Interviewer: The target is a peptidyl-prolyl cis-trans isomerase: MGKKEYMQANKDWLAEKAKEEGVQALPKGIYYKVLASGANDGKHPTPRSIVTAHYTGWTINGKKFDSSRGGAPAAFRLSDLIEGWIIAMQQMCVGDKWEIYLPAEMGYGKFSQPGIPGGSTLIFEIELLGIA

The starting nanobody, numbered sequentially along its chain, is: DVQLQESGGGSVQAGGSLTLSCTASGLIFSIPNIGWYRQAPGKERELIATIGNDDAAKYKDSVQGRFIITRDNTGDNTKSTVTLQMNRLKPEDTAVYYCNTMRFPLRKQTWGQGTRVTVSS

Modelled complex:
Amino acid sequence: MGKKEYMQANKDWLAEKAKEEGVQALPKGIYYKVLASGANDGKHPTPRSIVTAHYTGWTINGKKFDSSRGGAPAAFRLSDLIEGWIIAMQQMCVGDKWEIYLPAEMGYGKFSQPGIPGGSTLIFEIELLGIA
Amino acid sequence: DVQLQESGGGSVQAGGSLTLSCTASGLIFSIPNIGWYRQAPGKERELIATIGNDDAAKYKDSVQGRFIITRDNTGDNTKSTVTLQMNRLKPEDTAVYYCNTMRFPLRKQTWGQGTRVTVSS
Repeated sequence: MGKKEYMQANKDWLAEKAKEEGVQALPKGIYYKVLASGANDGKHPTPRSIVTAHYTGWTINGKKFDSSRGGAPAAFRLSDLIEGWIIAMQQMCVGDKWEIYLPAEMGYGKFSQPGIPGGSTLIFEIELLGIA
Repeated sequence: DVQLQESGGGSVQAGGSLTLSCTASGLIFSIPNIGWYRQAPGKERELIATIGNDDAAKYKDSVQGRFIITRDNTGDNTKSTVTLQMNRLKPEDTAVYYCNTMRFPLRKQTWGQGTRVTVSS
């Protein structure tokens, strides 16, 4: 599959995902689905927050490119993350488990990463475990 | 910041072996996924082997069966060493070899200077 064809397939996949039941929109073409709700206490991470989370990431073909599962939860400062994570996590509360769908521009854009061809829509399952 | 440092490069005849090491320095929040990459002259950097935080190893076809990636767990959880055993080396394996974390929600990957491997025919 050519690079242009792959990029279009990723955009098309995201457009179809956006129509699925339970899938909701965020700014900048991000979508999500709530898999489990936690505290619902109005307390959210900010870009300066350090969070702890478990996550798994896939490309649209179902290939897993990363996961924290099987080890300790990951700790991140939000401002160090790809923009899609920054936007999405600011809407989550501790205990939430979301599946998020990021257009390439909210992930790594047109540049390939190991296991992530350039132009990939990214799928992440994120479980927010703590806000420090 | 976490910084990974590569070592163990050098010159070897075709058919020979080398062992590369990837040693973390700085603050490590959790055991990272590690990838070995290489960049030959005039080529793009390519991922050739990975080891997950569950110690599962994966290899690019061009090195499968010749290269072995392992993690040394003799240190504490904030310090990790990953090795790449390279056997039956070919001139085509000549490159600068890099290691890096594979934590994909991070926006930016930073690269060290790498370690040069030269394989003579």

Designer: None of these binders has been made or tested, so every structure and binding effect is a prediction.

Interviewer: Is N33A/R107K worth synthesizing for tighter binding?

Designer: Probably not; predicted binding looks unchanged. In CDR1, alanine gives up N33's hydrogen bond to target D66. In CDR3, lysine keeps R107's bonds to the target backbone at S79 and D80, losing the one at L81 but lying against D80 and I82. The starting design remains the running best.

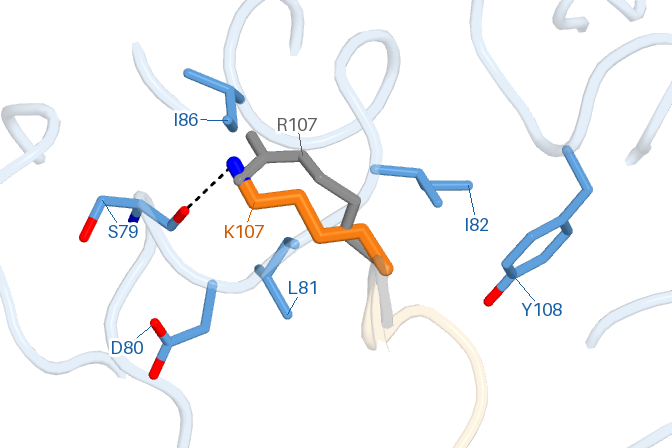
R107K near target S79, D80 and L81, with the old side chain gray, the new one orange and target residues blue. These views use one predicted model apiece and draw its polar contacts as dashes; a bond that most other predictions lack is treated as absent in the text.

Interviewer: What is your verdict on P105V/L106A?

Designer: A predicted hindrance. The binder's P105 nestles among target Y55, F76, L81 and W85, while its L106 leans on F76. The mutant has no reliable modelled placement, perhaps because it gives up both proline's rigidity and leucine's bulk.

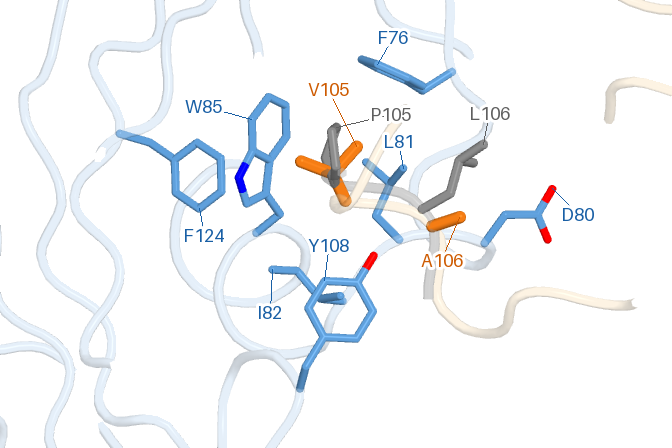
P105V/L106A with target F76, L81 and W85.

Interviewer: Does M102R/R107H retain less affinity than the running best?

Designer: Yes, it is predicted to retain less, and its position on the target becomes uncertain. Arginine puts a charge where methionine meets the target's nonpolar P114, and histidine may be too short for R107's bonds to the target backbone. Either could be responsible.

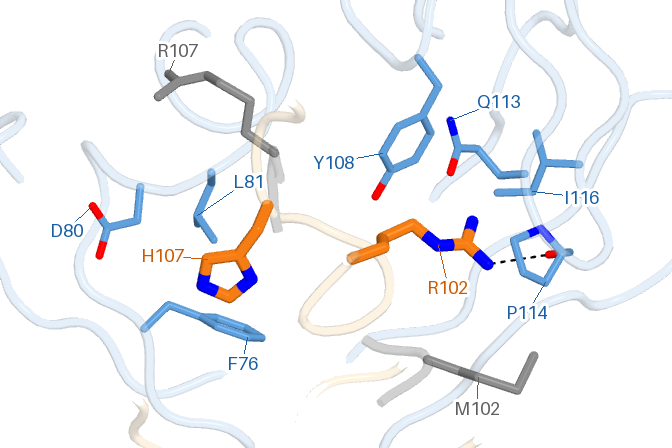
M102R/R107H with target D80, L81 and P114.

Interviewer: Would P105I/L106K be worth making?

Designer: No, it is expected to bind worse, with no dependable binding geometry. Isoleucine is hydrophobic but lacks the proline ring that sits by target Y55 and W85, and lysine brings charge to the leucine's site beside target F76.

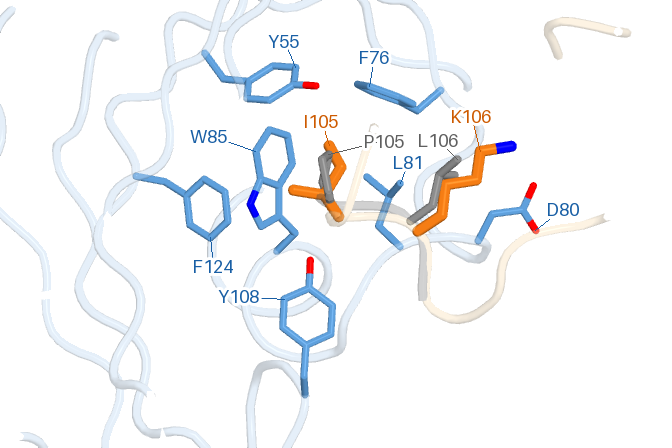
P105I/L106K with target Y55, F76 and W85.

Interviewer: Is F104Y a help, a hindrance or neither?

Designer: Neither, by prediction. This CDR3 ring stays among target F65, D66, Y108, Q113, P114 and I116, adding hydrogen bonds to Y108 and the P114 backbone. But the binder shifts and its framework L47 leaves target P114, which may offset the gain.

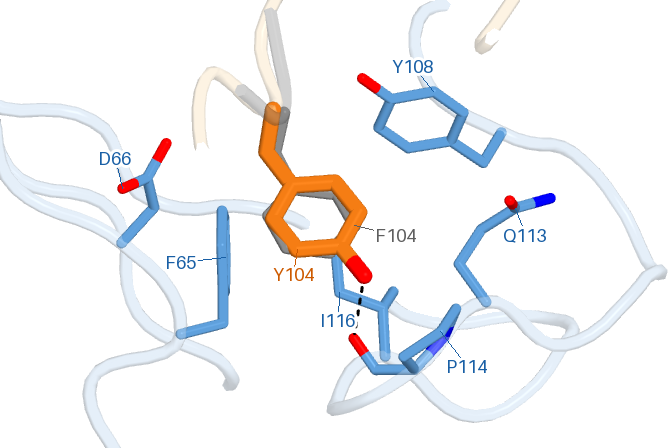
F104Y with target F65, Y108 and P114.

Interviewer: Does A57T/F104Y lose affinity?

Designer: No, computed affinity stays about the same. Position 57, in CDR2, makes no lasting target contact with either side chain. The tyrosine again bonds to the target's P114 backbone, but both it and the binder's L47 lose their packing against that proline.

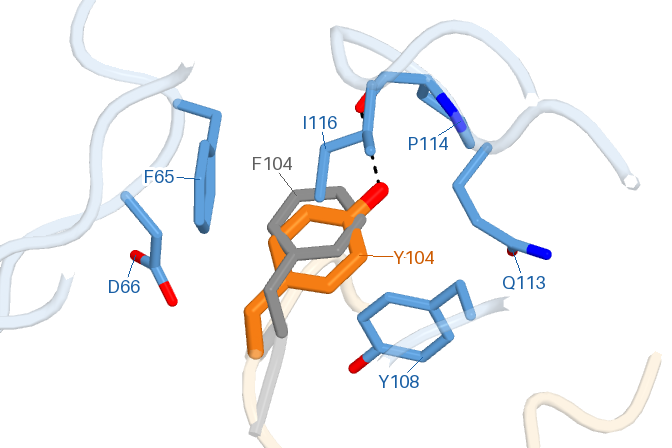
F104Y with target D66, Q113 and P114.

Interviewer: Should I synthesize L106P/R107G?

Designer: No, the prediction is weaker binding and an unresolved placement. Proline has no backbone NH and restricts the loop where L106 hydrogen-bonds to target Y108. Glycine removes the side chain that reaches target S79 and L81. Both could unsettle CDR3.

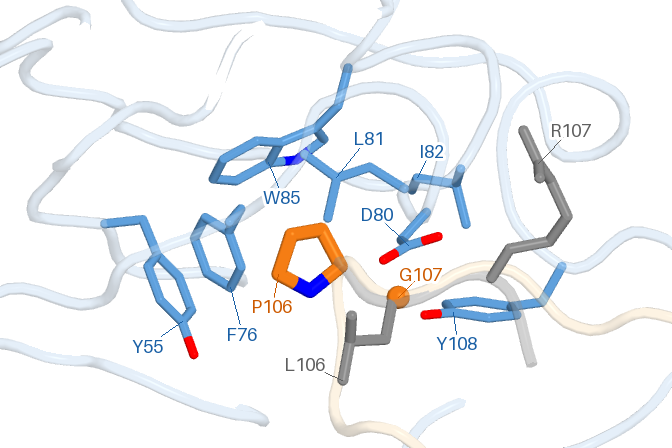
L106P/R107G with target D80, L81 and Y108.

Interviewer: How do you judge F29N/G52L?

Designer: A large predicted help, and the new running best. CDR1 loses F29's contact with target A75, while the CDR2 leucine only grazes target P114 and G115. The binder repositions: its framework Y37 now meets target F111 and bonds to the S112 backbone, and its N33 bonds to the target's P114 backbone. Binder L47 leaves P114, and F104 loses its bond to target D66. The new seating may explain the gain, but neither mutation can be credited alone.

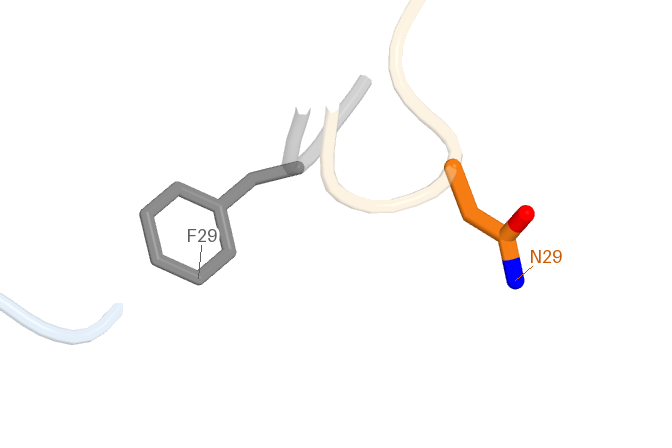
F29N with the old binder laid onto the new pose and no target residue close enough to draw.

Interviewer: On that background, does F104Y/R107K retain less affinity?

Designer: Yes, less in the model. Tyrosine adds bonds to target D66 and the P114 backbone, but the binder's N33 loses its own bond to P114, and lysine drops arginine's bond to the target's L81 backbone. Arginine's branched, hydrogen-bonding tip may matter more in this seating.

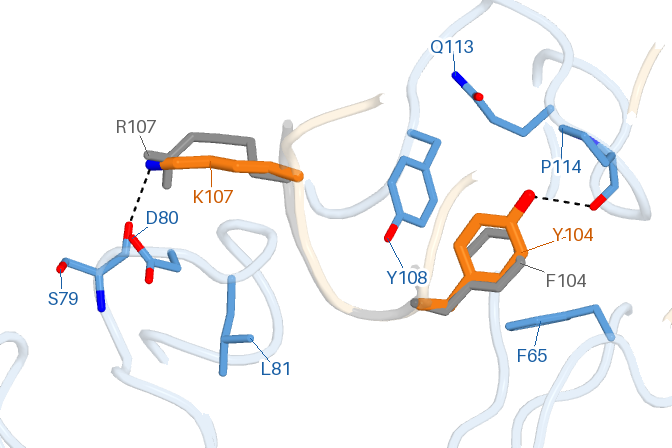
F104Y/R107K with target S79, L81 and P114.

Interviewer: Is K58D worth synthesizing?

Designer: Yes, likely worth it: predicted binding improves, making this the running best. The binder's K58, in CDR2, sits near target K63, positive against positive. Aspartate hardly reaches K63, so I infer relief of repulsion rather than a firm salt bridge.

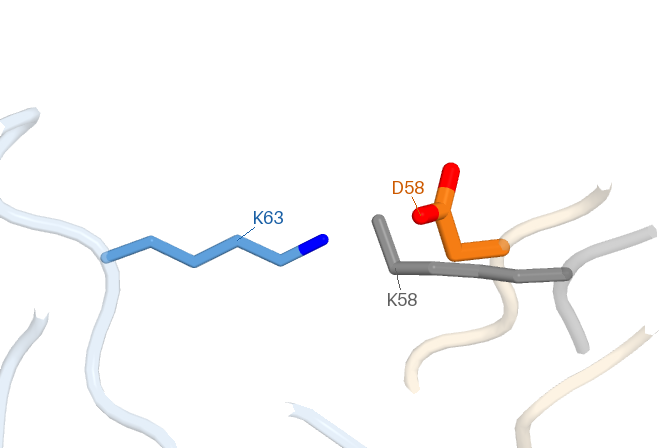
K58D with target K63.

Interviewer: What is your verdict on F104Y/L106F?

Designer: A help in the predictions, and both are carried forward. Tyrosine bonds to the target's P114 backbone, while phenylalanine keeps leucine's contacts with target F76 and D80 and extends to L81. Binder L52 settles against target P114, though N33 loses a bond to the target's F65 backbone. The broader ring at 106 may cover its hydrophobic patch better, but the gain belongs to the pair.

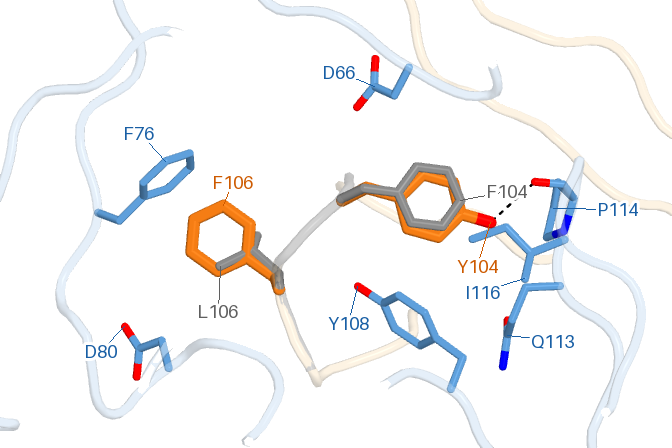
F104Y/L106F with target F76, D80 and P114.

Interviewer: Does Y104W/F106S hold less affinity than the running best?

Designer: Yes, far less by prediction, and no trustworthy complex emerges. Tryptophan may crowd the site between target F65, Y108 and I116, and it lacks tyrosine's hydroxyl. Small, polar serine cannot cover target F76 and L81 as phenylalanine does.

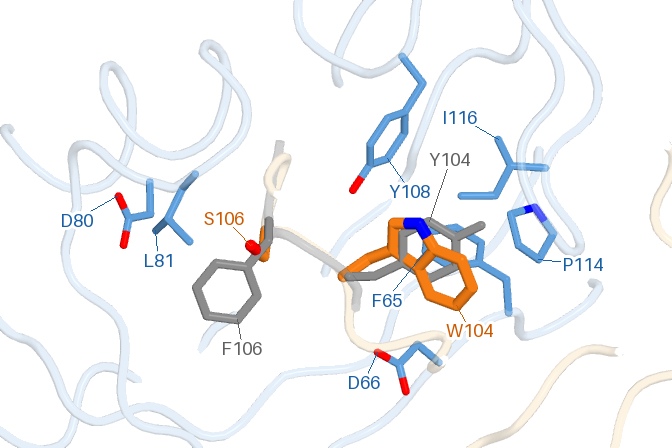
Y104W/F106S with target F65, L81, Y108 and I116.

Interviewer: Would R103Y/P105T be worth making?

Designer: No, modelled binding is far worse, with no settled orientation. The binder's R103 only brushes target Y108, whereas its P105 is surrounded by target Y55, F76, I82, W85 and F124. I suspect polar threonine suits that pocket poorly, though the new tyrosine could contribute.

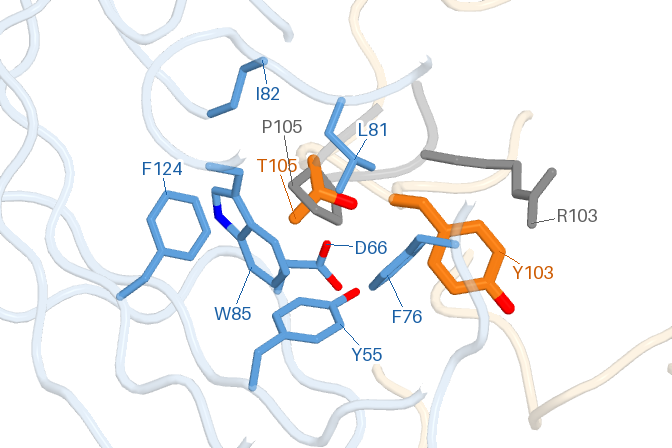
R103Y/P105T with target Y55, F76, W85 and F124.

Interviewer: Does S30G help or hinder?

Designer: It is predicted to hinder, although neither residue at this CDR1 position steadily touches the target. Binder L52 leaves target P114, while N33 gains a bond to target F65 and P105 reaches target L81. These contacts don't clearly explain the result; glycine may loosen the loop.

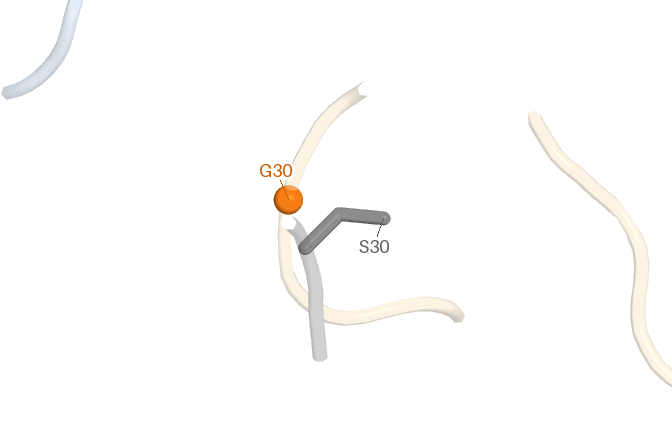
S30G, with no target residue close enough to draw.

Interviewer: Does T50V/F106L retain less affinity?

Designer: Yes, the computed loss is large. In CDR2, valine loses threonine's contact with target P114, and in CDR3 leucine no longer reaches target L81. The binder shifts, pulling its framework Y37 and L47 away from target F111 and S112. New contacts from binder R103 to target F76 and Y104 to target D66 apparently don't compensate.

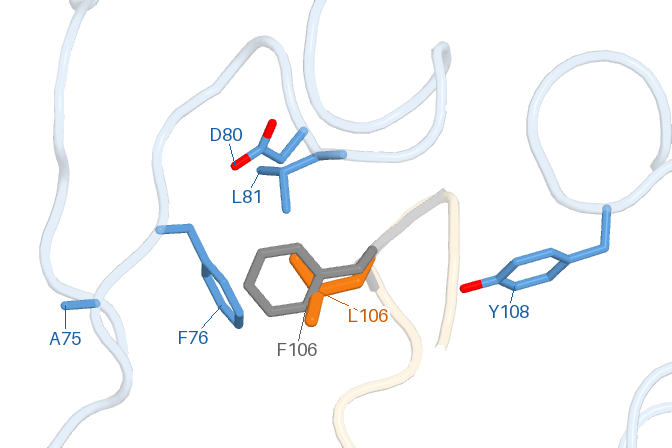
F106L with target F76, D80 and L81.

Interviewer: Is F106Y worth synthesizing?

Designer: Probably not; expected binding is about level, so phenylalanine stays. Tyrosine lies against the same target F76, D80 and L81 and keeps the backbone bond to target Y108. Its hydroxyl finds no new partner.

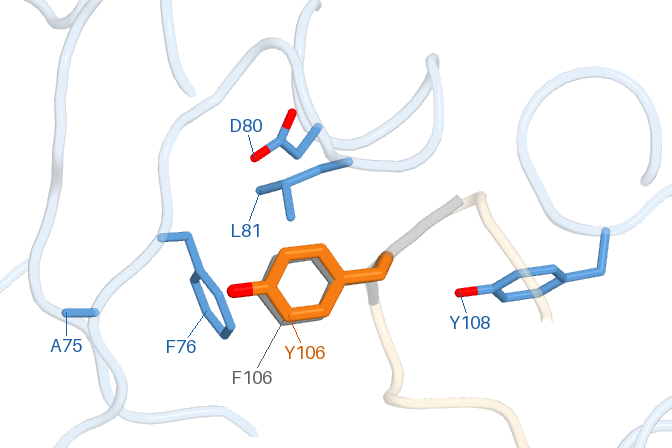
F106Y with target F76, D80, L81 and Y108.

Interviewer: And your verdict on N33A/A57T?

Designer: A predicted help, giving a new running best. Asparagine only skims target F65, D66 and P114, whereas alanine rests against P114, a nonpolar match. T57 still has no steady target contact. Binder N53 gains a bond to the target's S67 backbone, and L47 leaves target S112. Each mutation appeared earlier in a neutral pair, so the changed background may matter.

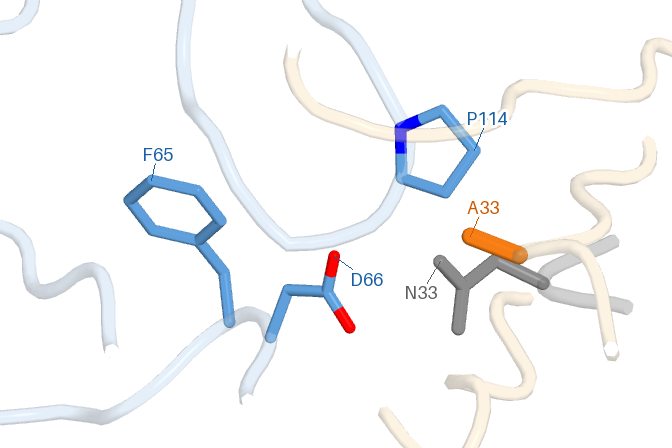
N33A with target F65, D66 and P114.

Interviewer: Which design is best overall?

Designer: That one, carrying F29N/N33A/G52L/A57T/K58D/F104Y/L106F. It is predicted to bind far better than the start, with a confidently modelled interface: DVQLQESGGGSVQAGGSLTLSCTASGLINSIPAIGWYRQAPGKERELIATILNDDATDYKDSVQGRFIITRDNTGDNTKSTVTLQMNRLKPEDTAVYYCNTMRYPFRKQTWGQGTRVTVSS

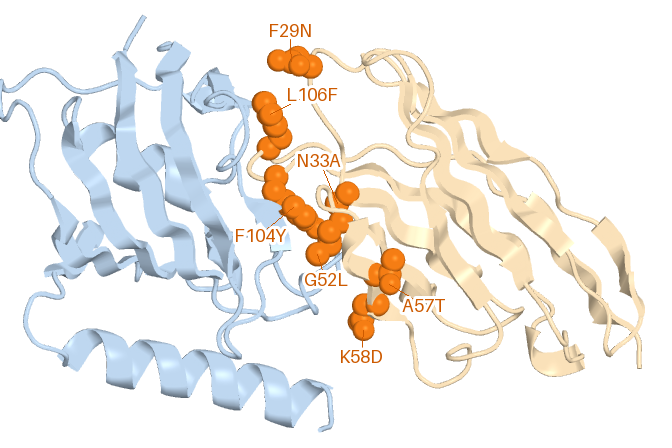
The whole final complex, with the target pale blue, the binder pale orange and side chains that differ from the start as orange spheres.

Interviewer: What does this target want from a binder?

Designer: The predictions favor a CDR3 that fills its aromatic pocket. That means proline at 105 among target Y55, F76, W85 and F124, tyrosine or phenylalanine at 104 by target F65 and Y108, an aromatic ring at 106 over target F76 and L81, and arginine at 107 bonding to the target backbone from S79 to L81.

Around that core, they favor binder A33, T50 and L52 against target P114, N53 bonding to target D66 and S67, M102 beside target Y108 and Q113, and framework Y37 and W111 against target F111. Position 58 does better with aspartate than lysine near target K63.

Avoid glycine at 30, and be wary of replacing P105 or T50, adding charge at 102, putting tryptophan at 104, or using small or charged residues at 106 and short ones at 107. Apart from the glycine, these warnings come from paired mutations, so individual blame remains uncertain.